# A nanobody against ribosome-binding factor A

The target is ribosome-binding factor A from Methylococcales, a bacterial protein that helps the small ribosomal subunit mature. The site centres on an exposed β-strand edge, with a helix on one side and the C-terminal helical region on the other. All structures and outcomes here are computed predictions, and none comes from an assay.

Target sequence: MAREFGRNARVSSQMQKELATIFQRDVRDARLGFITINEVVVTKDLASAKIYVTVLNVDEQGKRDNVKRLNELSPIIRHELAKRMRLRHISELRFFYDDSFDTGMRVAELLRD

Starting nanobody (VHH), 121 residues: QVQLVESGGGSVQAGGSLRLSCAASGVISGIKQMGWFRQAPGKQREFVAAIRIRDDGTYYADSVKGRFTITRDNAKNTMYLQMDSLKPEDTAVYYCNANKFISAWLSTFYWGQGTQVTVSS

Predicted structure:
């Protein structure tokens, strides 16, 4: 399944900004590593959103564990998102590891300082 | 709250050159990295080049090394991509990207709207 960029870009961009705020203020989980929110893709019907992330300095198991934990937090995150964006129709948030960003992972490591 | 605006896209013949610009504005404190990604029709978006803000360290995808050069003007908060020896395979929409650190454990990307680059045989 190809990841789309640009369609519904305004909603996706706003949602990405709000997610960053929610993670900073409302949801912190010690089991999560350093998360980068790469992109949010809202479906055409605006009923769900796919959230692509990377995690700093993890092996394949760490990627799976972080994404699993993010998806466990998804109902809480969706609740907070709905309050901030006044969205009644977003029913599902799903987190995915961004495998297409493998080359860029090293750059994120260098920026932690 | 960060705005990225690309310019400089266009059409050229193979072997030609283009220079892309990306100006950053808004609340730009906390941006630690800027870069370029591209997406050709029917393909996944791919990394092209990045520059680290603290020291202008640069990183390139293998497919563009030696042909593309990323630079930055500190005073103008503007990043450039000089693209030389262009090939038809470089045809894509080029997106400016910034990675803003929000906290000790979280960062987020900002994306520009994209600028089309077309390289004819």

Numbering is sequential along each chain and follows no antibody scheme. In the starting design, CDR3 residues 105 to 109 run alongside the target's Ile35 to Asn38, pairing backbone to backbone. CDR1 and CDR2 meet the target's C-terminal region, while the framework touches its Phe5 and Phe101. Replacements always refer to the binder.

## The CDR3 strand and its approach

The first variant combines Y59F, F101S and S107I, and its interface is predicted to be far weaker than that of the start. No reliable pose emerges. In the starting binder, Tyr59 rests on the target's Val107 and Leu110, Phe101 covers its Phe34 and Leu111, and Ser107 sits within the strand pairing. The replacements remove a hydroxyl, strip away an aromatic ring and add bulk to the strand, and this variant cannot separate those effects.

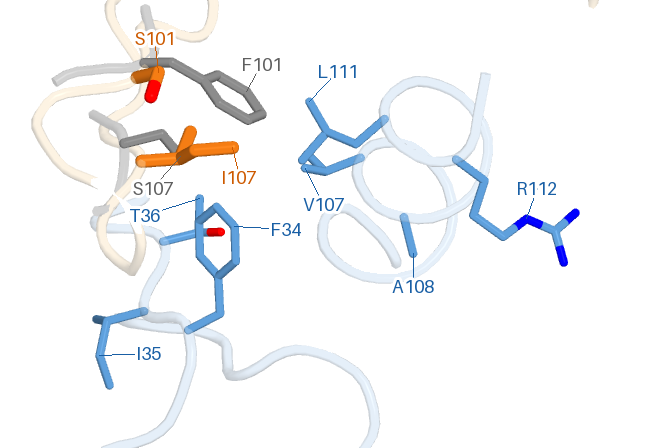
S107I and F101S near the target's Phe34, Thr36 and Leu111, with old side chains in gray, new ones in orange and target residues in blue. Each close-up shows one of several predicted models, with close polar atoms joined by dashes; a bond that most other predictions lack is treated as absent in the text.

Predicted affinity for the S107D variant drops sharply, again without a dependable pose. The binder's Ser107 lies against the target's Phe34, hydrogen-bonds to Thr36 and pairs with the backbone of Ile35 and Ile37. Aspartate probably brings a charge into a place too enclosed to solvate it.

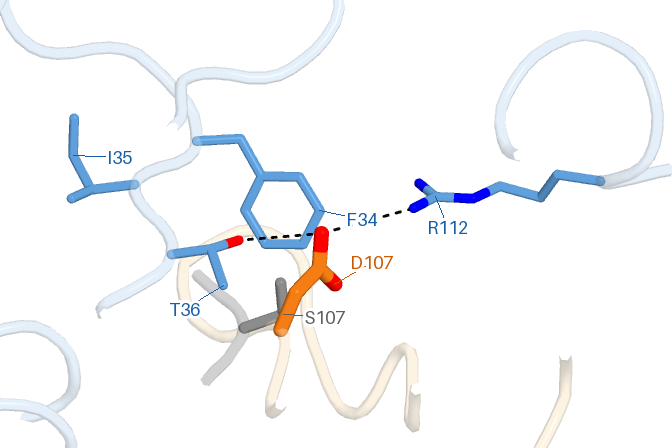
S107D beside the target's Phe34, Ile35 and Thr36.

With S107I alone, the computed verdict is a severely impaired binder. The model cannot settle on a complex, so this replacement could by itself account for the first variant's result. Isoleucine is uncharged and generally suits strands, which suggests that its branched bulk does not fit beside the target's Phe34 and Thr36.

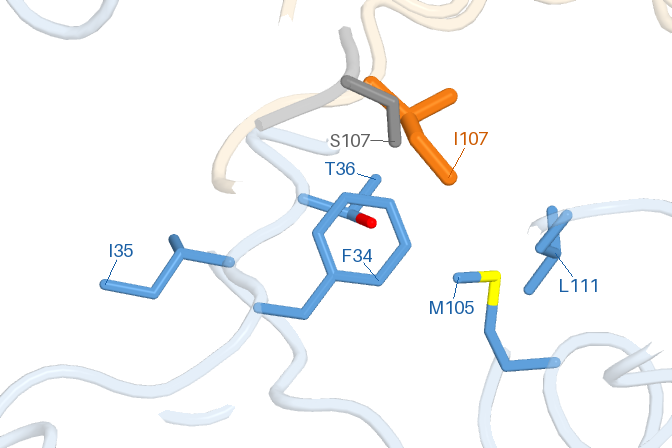
S107I beside the target's Phe34, Ile35 and Thr36.

For I102M, the prediction is essentially unchanged binding. The side chain trades contact with the target's Gln24 for contact with Ala20, while the backbone hydrogen bond to Gln24 persists. That bond needs no particular side chain, which may explain the tolerance. The starting design remains the reference.

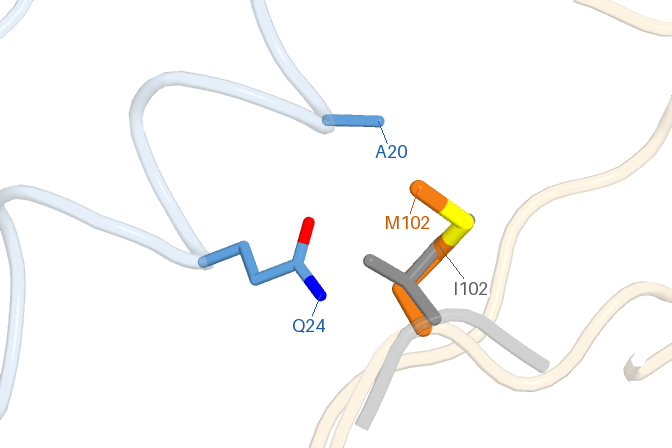
I102M near the target's Ala20 and Gln24.

By the model's reckoning, the variant with N99L, S107A and T108L is a stronger binder than the start. Ala107 gives up serine's hydrogen bond but keeps the strand pairing and fits against the target's Phe34 and Thr36. Leu108 exchanges threonine's hydrogen bonds for nonpolar contact with the target's Gln16, Ala20 and Ile37. Leu99, like the asparagine before it, only grazes the target.

Burying more nonpolar surface around an intact strand is a plausible explanation, though no single replacement can take the credit. All three are carried forward in what is now the best design so far.

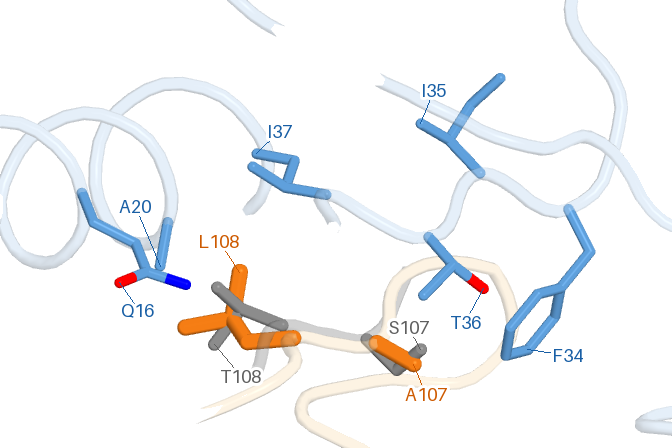
S107A and T108L with the target's Gln16, Ala20 and Phe34 to Ile37.

Under W105Y, A107E and L108H, the predicted interface becomes far weaker and no credible pose is found. Beforehand, the binder's Trp105 touches the target's Phe23, Arg28 and Ile35, and Leu108 covers Ala20 and Ile37. All three replacements add polarity. Glutamate at 107 is a natural suspect given the aspartate result, but it is not tested alone.

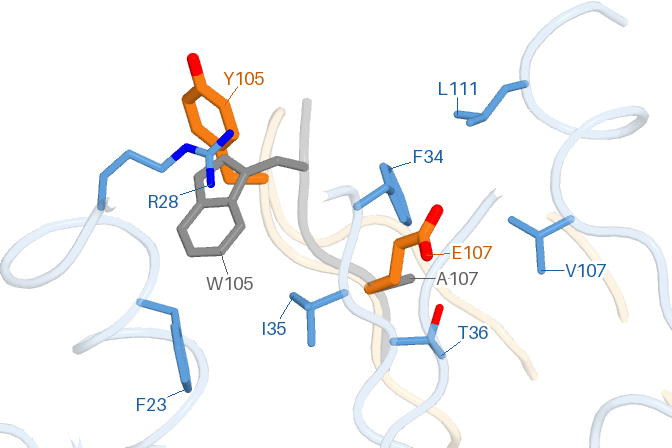
W105Y and A107E, laid onto the earlier design's pose, near the target's Phe23, Arg28, Phe34 and Thr36.

Predicted affinity for the L108V variant stays about the same. Valine still meets the target's Gln16 and Ile37 but no longer reaches Ala20, so that extra reach appears dispensable. Leucine is retained.

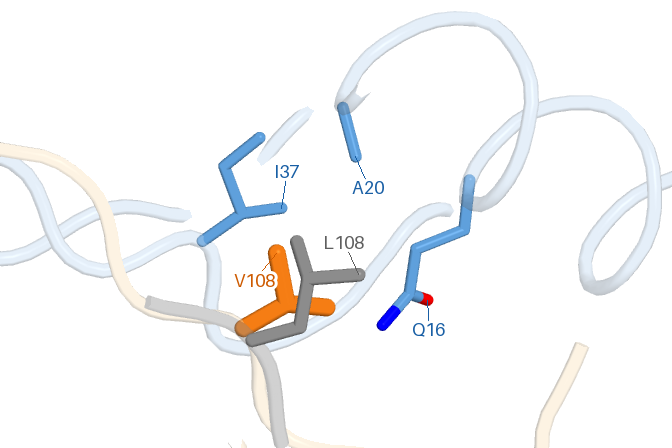
L108V with the target's Gln16, Ala20 and Ile37.

The F109I variant is predicted to be an improved binder. Isoleucine keeps the backbone hydrogen bonds to the target's Gln16 and Ile37 and still lies against its Thr36, Asn38 and Phe101, losing only the touch on Met105. The contacts do not explain the gain, although a β-branched residue may favor the extended backbone needed here. F109I joins the best design so far.

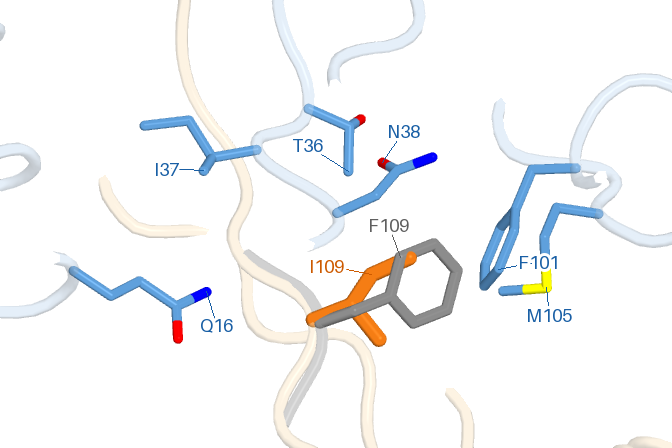
F109I with the target's Gln16, Thr36, Asn38, Phe101 and Met105.

## The helical faces flanking the strand

For F101Y, L106R and A107S together, the prediction is greatly reduced binding. The pose shifts and none of the three positions holds a stable contact. The binder loses Phe101's cover of the target's Phe34, Val107 and Leu111, Leu106's seat on Ala20, Ile35 and Ile37, and the strand pairing at 107. Serine supports that pairing in the starting design, so suspicion falls more on the other two replacements, especially the charged arginine on a nonpolar patch.

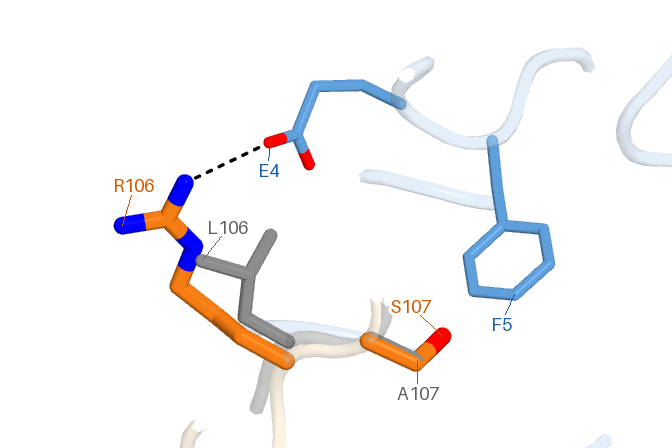
L106R and A107S, with the old binder laid onto the new pose and the target's Glu4 and Phe5 drawn.

The model rates the Q33A variant about level with the best design so far. Both glutamine and alanine touch the target's Leu110 from CDR1, suggesting that the amide adds little. Gln33 stays.

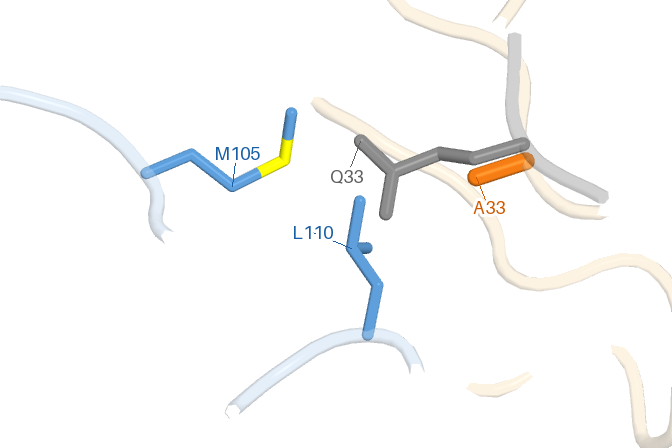
Q33A near the target's Met105 and Leu110.

Under I102V, the predicted interface is neither stronger nor weaker. Valine loses side-chain contact with the target's Gln24 but keeps the backbone hydrogen bond, and the binder's Ser103 now touches Gln24. As with methionine, the exact side chain seems secondary, and Ile102 is kept.

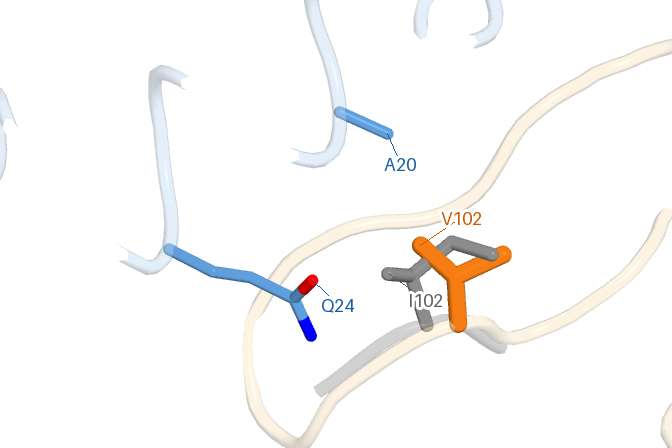
I102V near the target's Ala20 and Gln24.

Predicted affinity falls steeply for the variant with K32R, I102N and L106Y. Arg32 lacks lysine's contact with the target's Leu110, and Asn102 only brushes Gln24, without the backbone hydrogen bond. Tyr106 leaves the target's Ile35 and Ile37 for the helix, touching Ala20, Phe23 and Gln24 and hydrogen-bonding to the Ala20 backbone. The new bond evidently does not offset the combined losses, perhaps because tyrosine is too large for leucine's place between helix and strand.

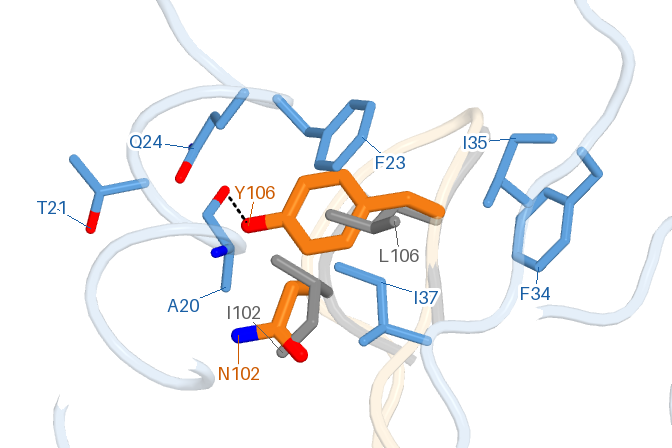
L106Y and I102N near the target's Ala20, Phe23, Gln24, Ile35 and Ile37.

With R52I, R54E and L106F, the computed verdict is a much poorer binder. Ile52 forfeits arginine's salt bridge to the target's Glu109 and its contact with Leu110, while position 54 has no lasting contact before or after. Phe106 keeps leucine's partners and adds the target's Phe23, yet Leu108 comes off Ala20 and the binder's Arg45 and Tyr95 come off Phe5. The missing salt bridge and crowding by the ring are both possible causes.

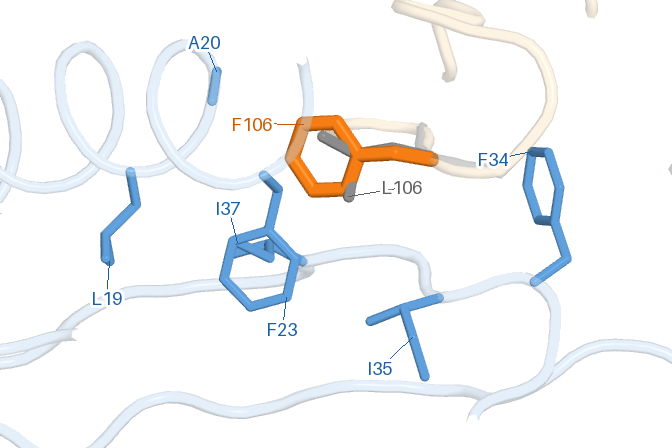
L106F among the target's Ala20, Phe23, Ile35 and Ile37.

## The strand edge and surrounding loops

For A107M, the prediction is reduced binding. Methionine preserves the strand pairing and reaches past the target's Phe34 and Thr36 to Val107 and Leu110, but the binder's Arg45 and Tyr95 lose their hold on Phe5. A flexible chain can apparently be accommodated here, perhaps at the price of tilting the binder. Extra contacts at one position need not improve the whole interface.

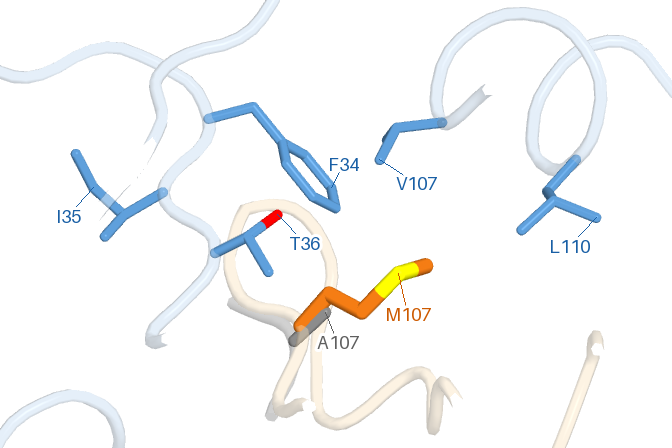
A107M with the target's Phe34, Thr36, Val107 and Leu110.

By the model's reckoning, the variant with F101W, L106V and I109W is far weaker than the best design so far. Trp101 keeps the target's Phe34 but loses Val107 and Leu111. Val106 touches only Phe23, giving up Ala20, Ile35 and Ile37. Trp109 retains isoleucine's contacts and adds a hydrogen bond to the target's Asn38. The lost contacts point toward binder positions 101 and 106, though none of these replacements is isolated.

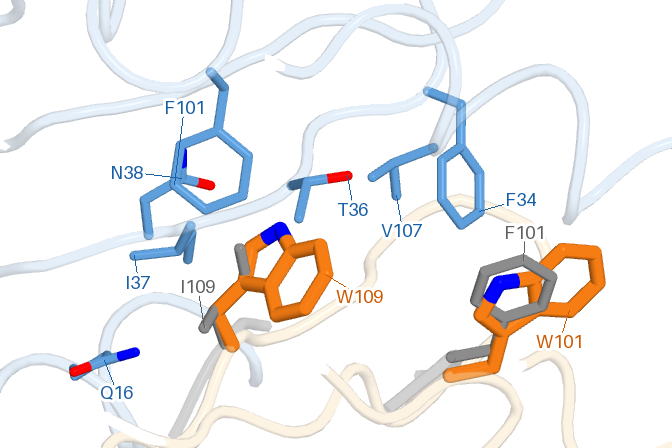
I109W and F101W with the target's Phe34, Thr36, Asn38, Phe101 and Val107.

Under Y59F, I102T and S103F, the predicted interface becomes weaker. Tyr59 rests on the target's Arg106, whereas phenylalanine merely skims Glu109. Thr102 no longer holds Gln24, even through its backbone, and Phe103 moves against that residue. The new ring may displace its neighbor, but the individual effects remain unresolved.

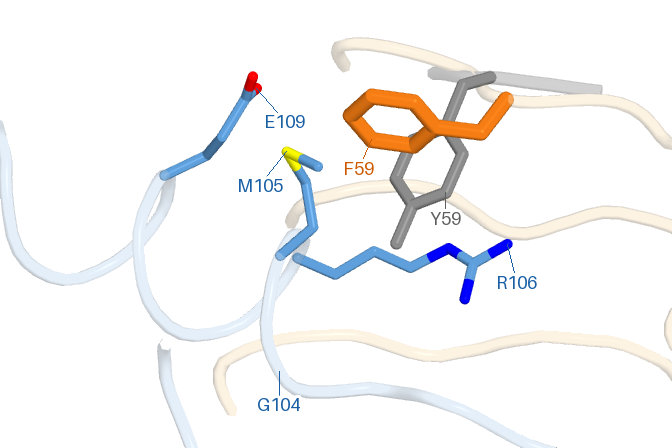
Y59F near the target's Gly104, Met105, Arg106 and Glu109.

Predicted affinity for the W105F variant is about unchanged. In the best design so far, the only steady contact at this position is a backbone hydrogen bond to the target's Ile35, which phenylalanine also makes. The indole therefore seems unnecessary here, though Trp105 is retained.

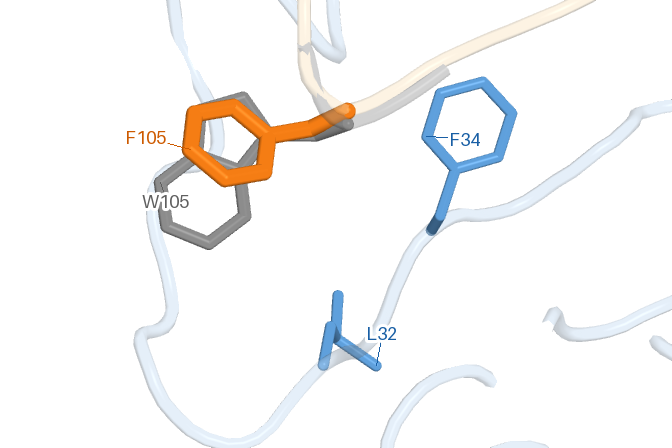
W105F near the target's Leu32 and Phe34.

With Y59N, F101P and I109S, the computed verdict is an impaired binder. Asn59 loses the target's Arg106, and Pro101 has only a faint contact with Phe34 where the ring also covered Val107 and Leu111. Ser109 keeps its backbone hydrogen bonds but no longer lies on the target's Thr36. All three side chains shrink, so reduced burial is a likely shared cause.

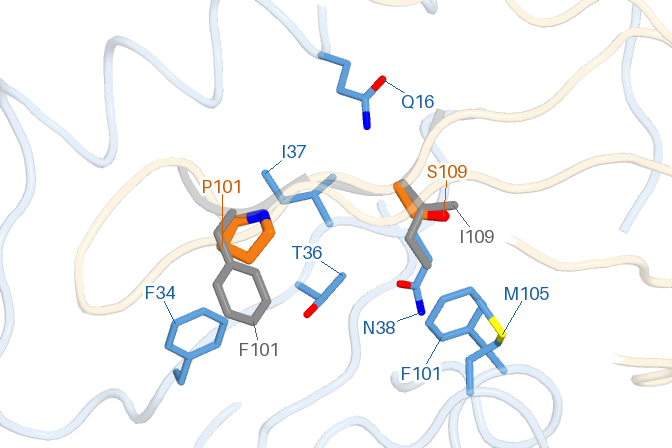
I109S and F101P with the target's Gln16, Phe34, Thr36, Asn38 and Phe101.

## The resulting interface

The best design overall carries N99L, S107A, T108L and F109I. It is predicted to bind better than the start, and its interface is modelled with confidence.

Final sequence: QVQLVESGGGSVQAGGSLRLSCAASGVISGIKQMGWFRQAPGKQREFVAAIRIRDDGTYYADSVKGRFTITRDNAKNTMYLQMDSLKPEDTAVYYCNALKFISAWLALIYWGQGTQVTVSS

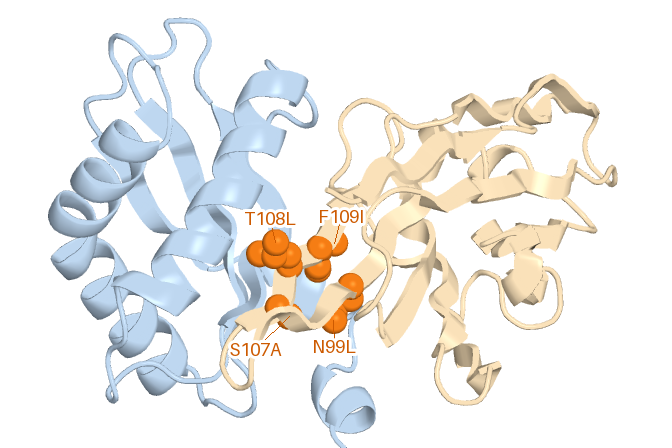
The whole final complex, with the target in pale blue, the binder in pale orange and side chains that differ from the start as orange spheres.

The predictions favor a CDR3 that pairs with the target's Ile35 and Ile37 through binder positions 105, 107 and 109. Position 107 is the most clearly constrained. It calls for a small neutral residue, alanine or serine, while aspartate and isoleucine cost a great deal and methionine costs less. At 109, isoleucine is preferred to phenylalanine, and at 108 leucine and valine serve equally.

The predictions also favor keeping the binder's Leu106 between the target's helix and strand, its Phe101 on the target's Phe34, Val107 and Leu111, and its Arg52 and Tyr59 against the C-terminal region. That evidence is less direct, because these positions change only in combinations. The framework contacts with the target's Phe5 and Phe101 also look worth preserving.

There is more latitude elsewhere in the binder, with alanine tolerated at 33, methionine or valine at 102, and phenylalanine at 105. The main things to avoid are charge or bulk against the strand edge and replacements that uncover the nonpolar patches on either side.